User: The target is the Trp operon repressor homolog, and I'd like to learn what makes a binder design better against it.
Target sequence: MSTTPETADFTEWQQVVDLLRQAALEQKDDVMLKLLLTPDEREALLARVNILHELMNGQRSQRKISELLGVGVATITRGSNELKHQSDDTKEWLASLLKKQQQ
Starting binder sequence: SLRRRLRRRNKRLLAEADRRLDAREAAGLDPAINQLIDKTLNELYNLAYEYFGDGEGEDDDDDDGDISDAELLRAAAIFDKLMNIVDKLLNQ

Modelled complex:
């Protein structure tokens, strides 16, 4: 009955991650992503996946990735910086994951 | 601010170098030199983002409040050194 109106029920990033995990386990990941993200945000997410794939592949410079995907170099650089801070284990996992999806 | 002025200057220098590299590529000049310029520009983009930001996000408030002017000037010196290498390569 009593509520705490000054505090949202979901306050931590990990709670969002847990919701996504549960949704995926229930085969509702597509639905959950469509509920959480606008069409523009989904398009941006797709672009970010392609950016990560190109950066992990390592064959193209940021300039060439920008030209290929039609996104600003600043977006590529932001992704490169975030990837640089990841562990080697995470990078190897991501590379393997993305390669499997291409097959 | 010093950070904002360096960001603007570095963006201008990178944009000019990018245009010059595009011109070299269109002219069919030495591909090995073009690749080296491109690789060096990658490092410059990463350096510029790390220390000066891109001005696009929510950095207008108080981005990396712990980066001192001394650190910004040291990063700018490294940027300038790499940009000088790019300039010399562009003239090849």
């Amino acid at each position: 009955m009593s509520t705490t109106p000054e505090t949202a029920d979901f306050t931590e990033w990990q709670q969002v991650v847990d919701l996504l995990r549960q949704a995926a386990l229930e085969q509702k990941d597509d639905v959950m992503l469509k509920l959480l993200l606008t069409p523009d945000e989904r398009e941006a997410l797709l672009a970010r996946v392609n950016i990560l794939h190109e950066l992990m592949n390592g064959q193209r410079s940021q300039r060439k990735i920008s030209e290929l995907l039609g996104v600003g170099v600043a977006t590529i650089t932001r992704g490169s910086n975030e990837l640089k801070h990841q562990s080697d284990d995470t990078k190897e996992w991501l590379a393997s994951l993305l390669k499997k999806q291409q097959q | 601010s010093l950070r904002r002025r360096l960001r603007r200057r570095n963006k201008r220098l990178l944009a000019e170098a990018d245009r010059r590299l595009d011109a070299r590529e269109a002219a069919g000049l030495d591909p090995a030199i073009n690749q080296l310029i491109d690789k060096t520009l990658n490092e410059l983009y990463n350096l510029a983002y790390e220390y000066f930001g891109d001005g696009e996000g929510e950095d207008d408030d108080d981005d990396d409040g712990d980066i001192s002017d001394a650190e910004l000037l040291r990063a700018a010196a490294i940027f300038d050194k790499l940009m000088n290498i790019v300039d010399k390569l562009l003239n090849q």
Every structure and outcome discussed here is a computed estimate; none has been measured. First change: the binder's Leu21 to Gln. What did Leu21 do, and how does the design fare?

Advisor: Leu21 sits in the binder's first helix and packs against the target's Arg63. With Gln there, the design is predicted to bind more weakly than the start, so the start remains the running best. The model gives no dependable position for Gln21, so its contacts can't be read. A likely reason is that a polar side chain gives up some of the greasy packing Leu offered.

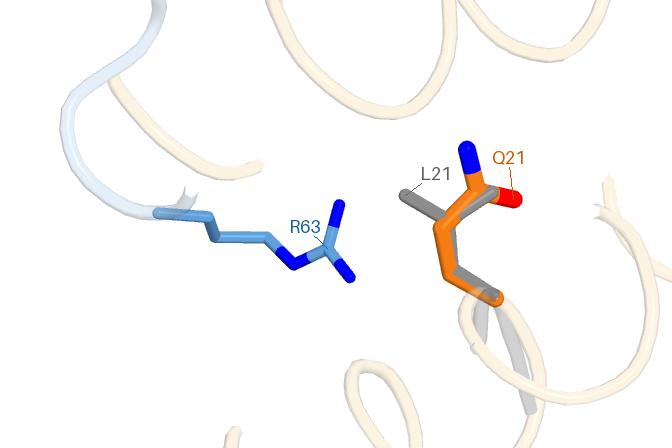
Leu21 to Gln beside the target's Arg63, laid onto the earlier design's pose, with the old side chain gray, the new one orange and the target's residue blue. These views use one predicted model apiece and draw its polar contacts as dashes; the text follows the consensus of the predictions, so the two can differ.

User: Next, two changes together in the binder's loop after helix 2: Asp54 to Glu and Glu56 to Trp.

Advisor: Asp54 forms a salt bridge with the target's Arg78, while Glu56 only grazes that same arginine. The double change is inferior by the score, and the running best stays as it was. Neither new side chain is placed reliably. Glu54 keeps its negative charge but Trp56 loses one near Arg78, which may matter; the pair can't tell us which change does the harm.

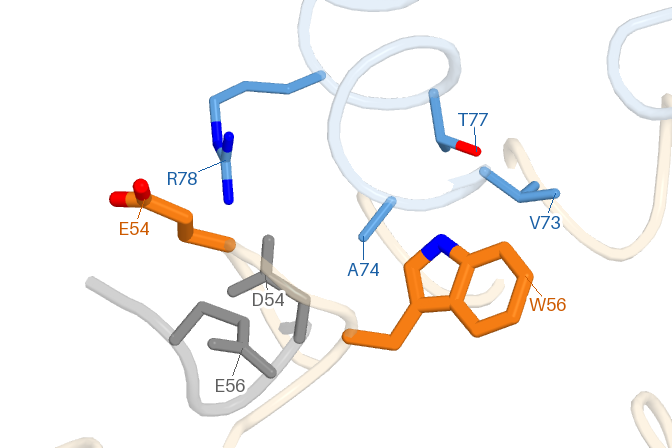
Asp54 to Glu and Glu56 to Trp, laid onto the earlier design's pose, near the target's Val73, Ala74, Thr77 and Arg78.

User: What about Asn42 to Thr with Asn46 to Thr, both in the binder's helix 2?

Advisor: Asn42 packs on the target's Ser61 and Gln62, and its side chain hydrogen-bonds to the backbone of Gln62. Asn46 hydrogen-bonds to Gln62 as well. Replacing both gives a much poorer predicted binder, and neither change is kept. The model is unsure where the threonines go. Thr is smaller and lacks the amide group of Asn, so those hydrogen bonds are probably harder to keep, though the two positions aren't separated here.

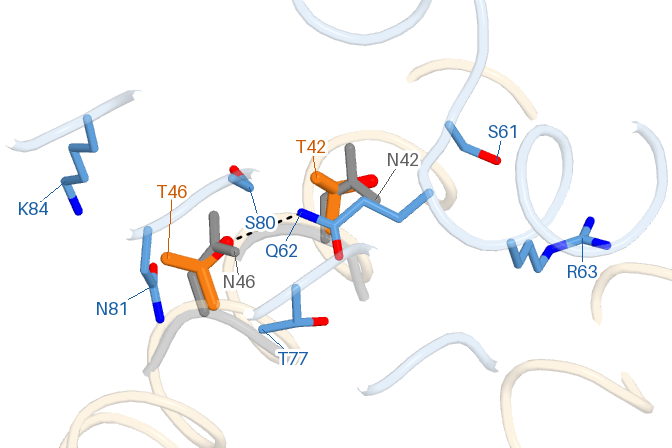
Asn42 to Thr and Asn46 to Thr near the target's Ser61, Gln62, Arg63, Thr77, Ser80, Asn81 and Lys84.

User: Back to position 21, this time Leu to Ile. Leu21 still packs on the target's Arg63 in the running best, correct?

Advisor: Yes, that is its one contact. The Ile21 design is predicted to bind more tightly, so it becomes the new running best and Ile21 is carried forward. Ile21 packs on Arg63 just as Leu did. Elsewhere, the binder's Tyr45 now packs on Arg63 too, while its Glu25 comes near the target's Glu67, a like charge. Ile keeps the greasy character that Gln lacked, but the contacts don't fully explain why it surpasses Leu.

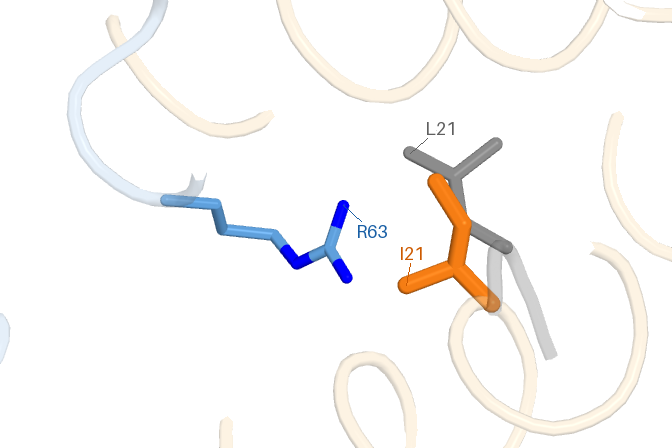
Leu21 to Ile beside the target's Arg63.

User: On that design, try Asp38 to Val and Glu50 to Asp, both in helix 2.

Advisor: Asp38 is busy: it packs on and hydrogen-bonds to the target's Ser61 and forms a salt bridge with Arg63. Glu50 pairs with the target's Lys84. Together the changes are predicted to destabilize the complex badly, and the running best is unchanged. No trustworthy contacts emerge for either new residue. Val cannot supply a charge for Arg63, and Asp50 is a shorter acid than Glu; either could contribute.

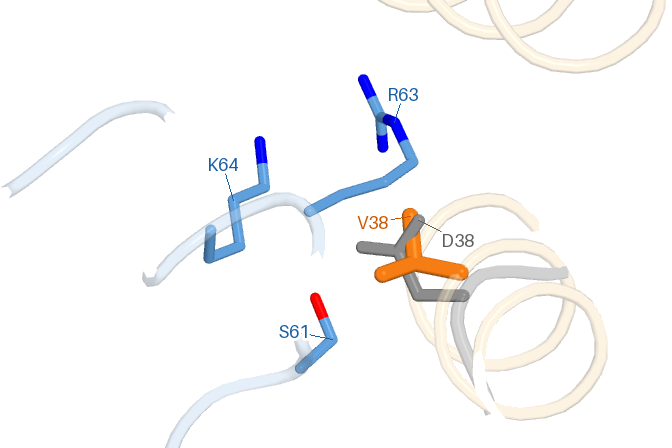
Asp38 to Val, laid onto the earlier design's pose, near the target's Ser61, Arg63 and Lys64.

User: And Ile21 back to Leu, combined with Asp38 to Ala?

Advisor: Ile21 packs on the target's Arg63, and Asp38 holds the Ser61 and Arg63 contacts just described. Predicted affinity is far lower, so both original residues stay. The new side chains have no settled placement. Returning to Leu21 alone merely undoes the earlier gain, a smaller step than this drop, so losing the acid at position 38 probably hurts as well.

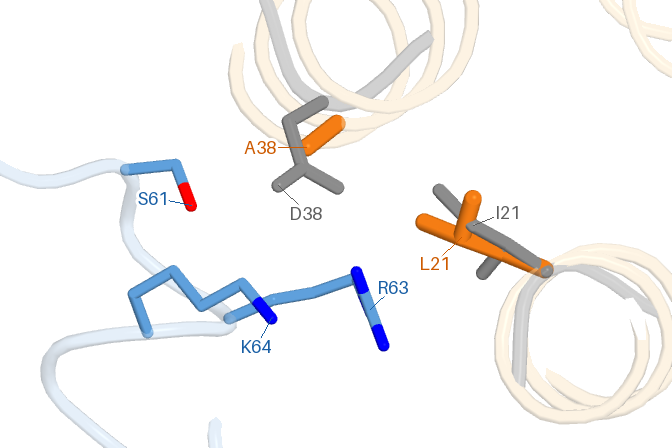
Ile21 to Leu and Asp38 to Ala, laid onto the earlier design's pose, near the target's Ser61, Arg63 and Lys64.

User: Now a single change in helix 1: Glu25 to Asp.

Advisor: Glu25 forms salt bridges with the target's Arg63 and Lys64, despite sitting near the like-charged Glu67. The Asp25 design is inferior by a wide margin, and Glu25 remains. Asp25's position is too uncertain to list contacts. Since the negative charge is preserved, the shorter side chain is the likely problem: it may not reach both basic residues.

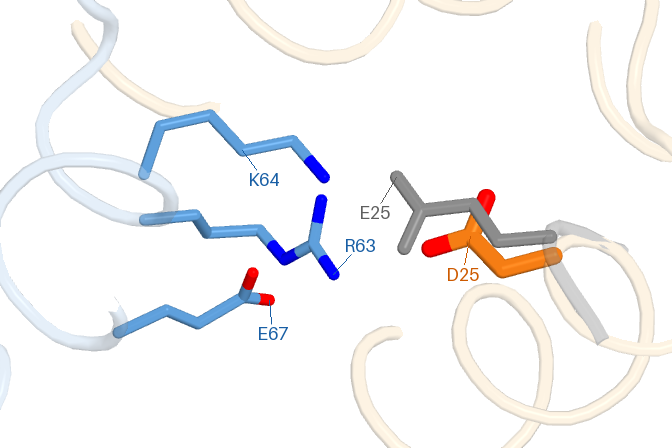
Glu25 to Asp, laid onto the earlier design's pose, near the target's Arg63, Lys64 and Glu67.

User: How about Glu50 to Tyr together with Glu56 to Arg?

Advisor: Glu50 pairs with the target's Lys84, and in the running best Glu56 forms a salt bridge with Arg78. The double change is a poorer predicted binder and isn't adopted. Tyr50 makes only slight contact with the target's Asn81 and His85, Arg56 lies close to the like-charged Arg78, and the binder's Asp18 loses its salt bridge with Arg63. Swapping two acids for a neutral and a basic residue probably suits this basic patch badly, though the shares are unknown.

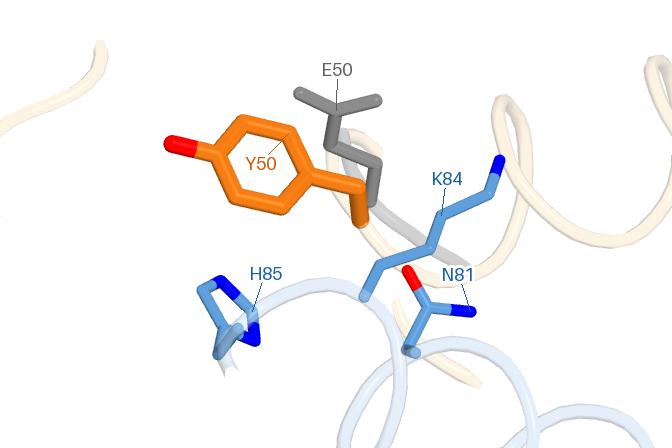
Glu50 to Tyr near the target's Asn81, Lys84 and His85.

User: Next pair: Tyr49 to Pro and Asp54 to Leu.

Advisor: Tyr49, in helix 2, packs on the target's Thr77, Arg78 and Asn81; Asp54 forms its salt bridge with Arg78. With both replaced, the design is predicted to bind much more weakly, and the running best stands. The modelled positions of both new residues are unreliable. Proline tends to disrupt helices, and Leu54 has no charge to offer Arg78, so either change could be at fault.

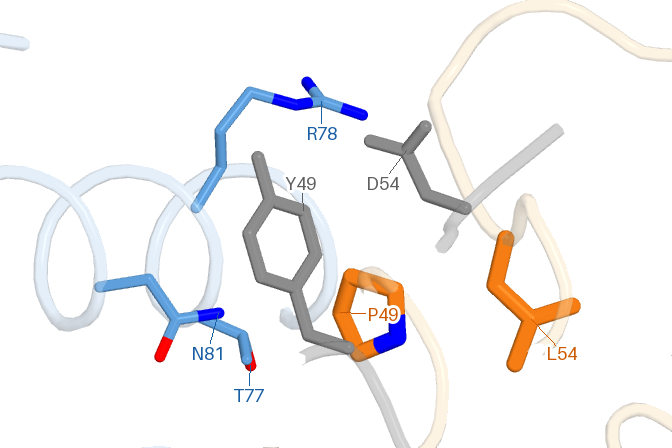
Tyr49 to Pro and Asp54 to Leu near the target's Thr77, Arg78 and Asn81.

User: Glu25 again, alone, but to Leu?

Advisor: The residue at stake is the one bridging the target's Arg63 and Lys64, with Glu67 close by. Leu25 makes the design far inferior by the score, so Glu25 is retained. Again the model can't place the new side chain firmly. Leu removes the charge altogether, which likely costs both salt bridges. Alongside the Asp result, this suggests that position 25 needs both charge and length.

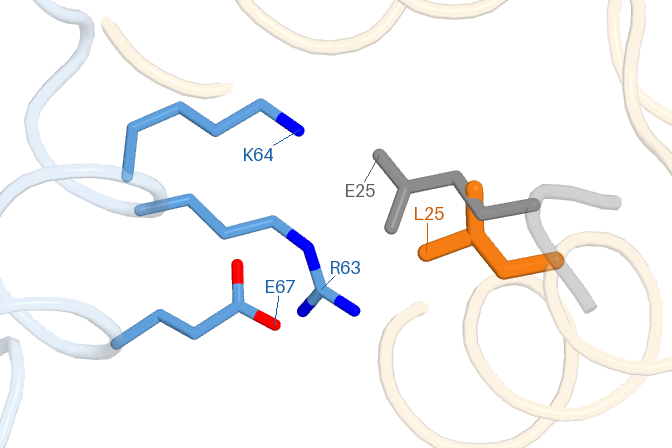
Glu25 to Leu near the target's Arg63, Lys64 and Glu67.

User: Then Tyr49 to Arg with Glu56 to Asn.

Advisor: Tyr49 packs on the target's Thr77, Arg78 and Asn81, and Glu56 pairs with Arg78. This combination is predicted to destabilize the complex strongly, and it is dropped. Neither replacement has a clear pose. Arg49 would bring positive charge towards Arg78 while Asn56 takes a negative one away, a plausible double penalty that can't be divided between them.

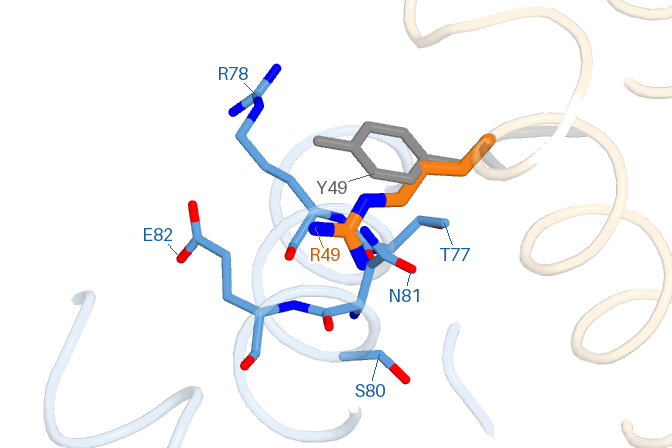
Tyr49 to Arg, laid onto the earlier design's pose, near the target's Thr77, Arg78, Ser80, Asn81 and Glu82.

User: One change in the middle of helix 2: Tyr45 to Ile.

Advisor: In the running best, Tyr45 packs across the target's Gln62, Arg63, Val73 and Thr77. Predicted affinity is much lower with Ile, so Tyr45 is kept. Where Ile45 ends up is unclear. It is greasy but smaller and not aromatic, so it probably can't cover the same surface.

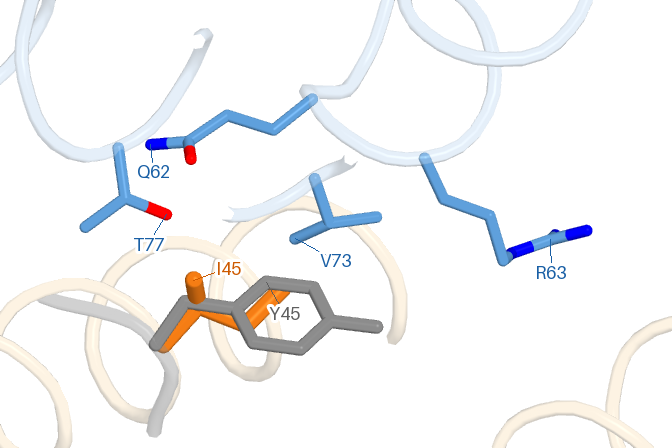
Tyr45 to Ile near the target's Gln62, Arg63, Val73 and Thr77.

User: And Tyr45 to Leu, with Asp54 to Arg alongside?

Advisor: That alters the same broad Tyr45 packing and also Asp54's salt bridge with the target's Arg78. The result is a far poorer predicted binder, leaving the running best in place. The model commits to no position for either residue. Leu shares Ile's lack of an aromatic ring, and Arg54 would set like charge against Arg78; both may weigh on the result.

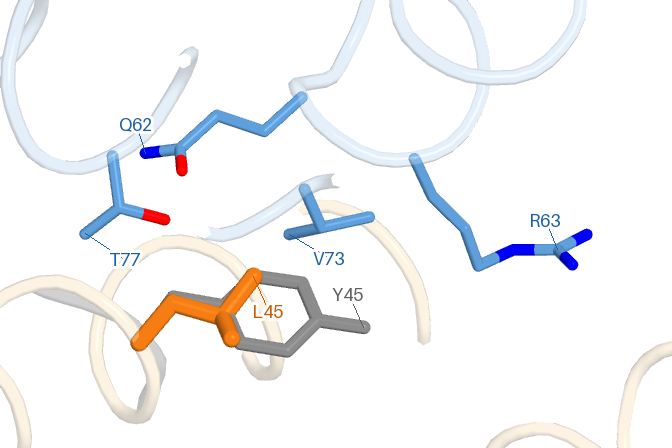
Tyr45 to Leu near the target's Gln62, Arg63, Val73 and Thr77.

User: What if Asp38 becomes Glu and Asn46 becomes Lys?

Advisor: Asp38 contacts the target's Ser61 and Arg63, and Asn46 hydrogen-bonds to Gln62. The pair is predicted to bind far more weakly, and neither change is carried forward. Contacts for the new residues can't be read with any assurance. Glu38 keeps the charge but is longer, and Lys46 is bulkier and positive, so a poor fit at either place is possible.

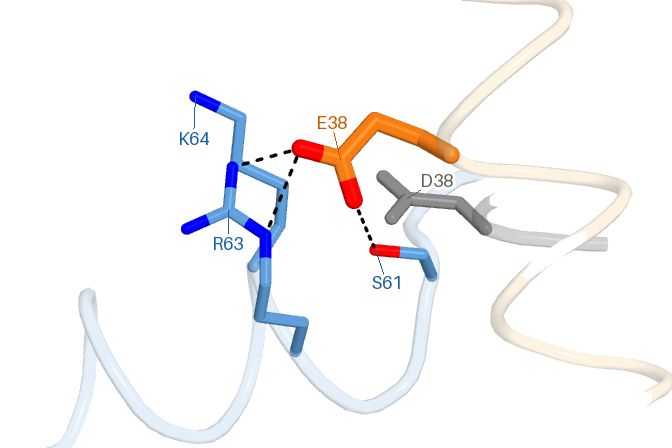
Asp38 to Glu near the target's Ser61, Arg63 and Lys64.

User: Now Asp22 to Lys in helix 1 and Asn42 to Asp in helix 2.

Advisor: Asp22 forms a salt bridge with the target's Arg63 but also lies near the like-charged Glu67. Asn42 packs on Ser61 and Gln62 and hydrogen-bonds to Gln62's backbone. This design is superior by the score and becomes the running best, carrying both changes. Asp42 keeps all of Asn42's contacts, while Lys22 has only a faint touch on Arg63. The binder's Asp38 and Leu41 now pack on Arg63, and Ile21 no longer does. Removing an acid near Glu67 may help, but the contacts don't settle which change earns the gain.

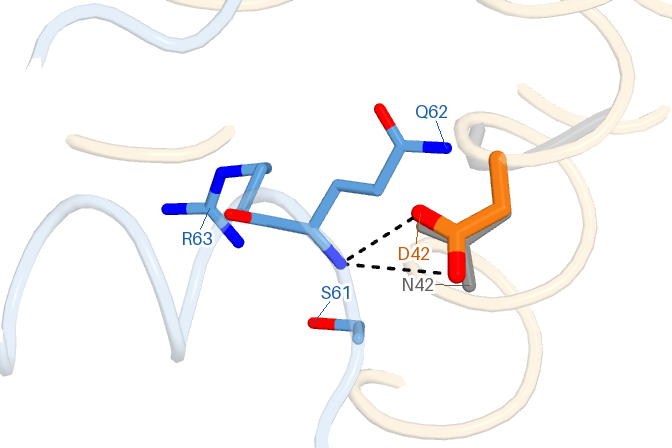
Asn42 to Asp near the target's Ser61, Gln62 and Arg63.

User: On that design, Asn10 to Ala and Tyr49 to Gln?

Advisor: Asn10, in helix 1, has no steady contact with the target; Tyr49 packs on Thr77, Arg78 and Asn81. The double change is predicted to stabilize the complex, so both residues go into a new running best. Gln49 still packs on Thr77 and Arg78 and hydrogen-bonds to Asn81. The binder's Asn46 now packs on Asn81 and reaches it with a backbone hydrogen bond. Ile21 regains its packing on Arg63, while Asp38 and Leu41 lose theirs. A neutral polar side chain plausibly suits Asn81, though Ala10's share is untested.

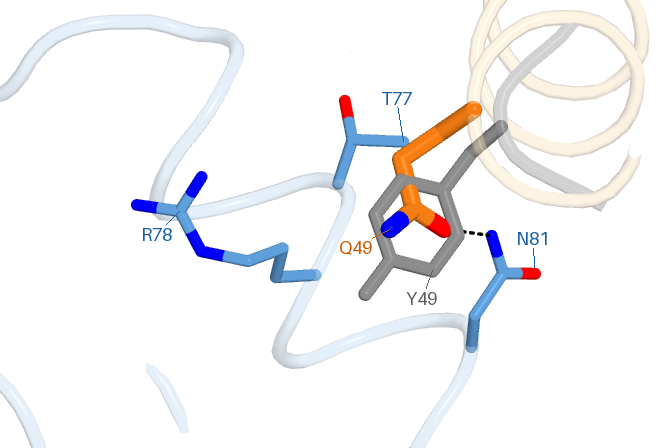
Tyr49 to Gln near the target's Thr77, Arg78 and Asn81.

User: Which design is best overall, and what does this target want from a binder?

Advisor: The best is the one just described, with Ala10, Ile21, Lys22, Asp42 and Gln49. It is predicted to bind far more tightly than the start.
Best design: SLRRRLRRRAKRLLAEADRRIKAREAAGLDPAINQLIDKTLDELYNLAQEYFGDGEGEDDDDDDGDISDAELLRAAAIFDKLMNIVDKLLNQ

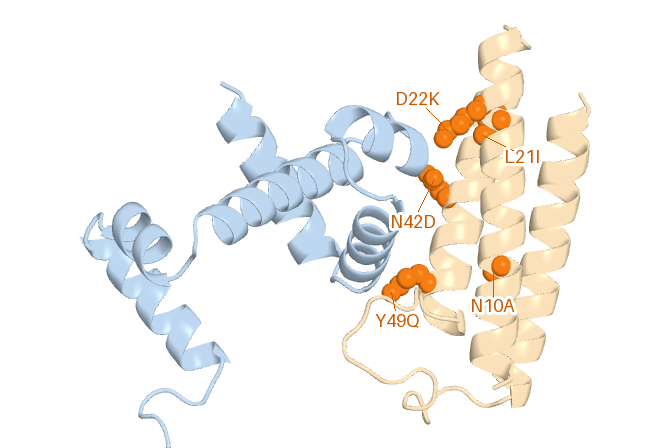
The whole final complex, target pale blue and binder pale orange, with the side chains that differ from the start as orange spheres.

The predictions favor acids facing the target's basic residues. Glu25 is the clearest case: it serves Arg63 and Lys64, and both a shorter acid and a greasy residue fail there on their own. Asp38 serves Ser61 and Arg63, and every replacement tried, even Glu, comes with a large loss, though always beside another change. Keep Glu50 for Lys84, and Asp54 for Arg78, with the same caution. Glu56 also looks worth keeping near Arg78. More acid isn't always better, however: Asp22, near the target's Glu67, gives way to Lys in a winning pair.

Position 21 wants a greasy side chain against Arg63, with Ile favored over Leu and Gln disfavored. Position 45 wants the broad aromatic Tyr over Gln62, Arg63, Val73 and Thr77; Ile alone fails badly, and Leu fares no better in a pair.

Along Gln62 and Asn81, polar side chains that can hydrogen-bond look best: Asp or Asn at 42, Asn at 46 and Gln at 49. Avoid Thr at 42 and 46 together, and be wary of Lys at 46 and of Pro or Arg at 49. Those warnings, like the gains from Asp42 and Gln49, come from paired changes, so each is a good candidate for testing alone.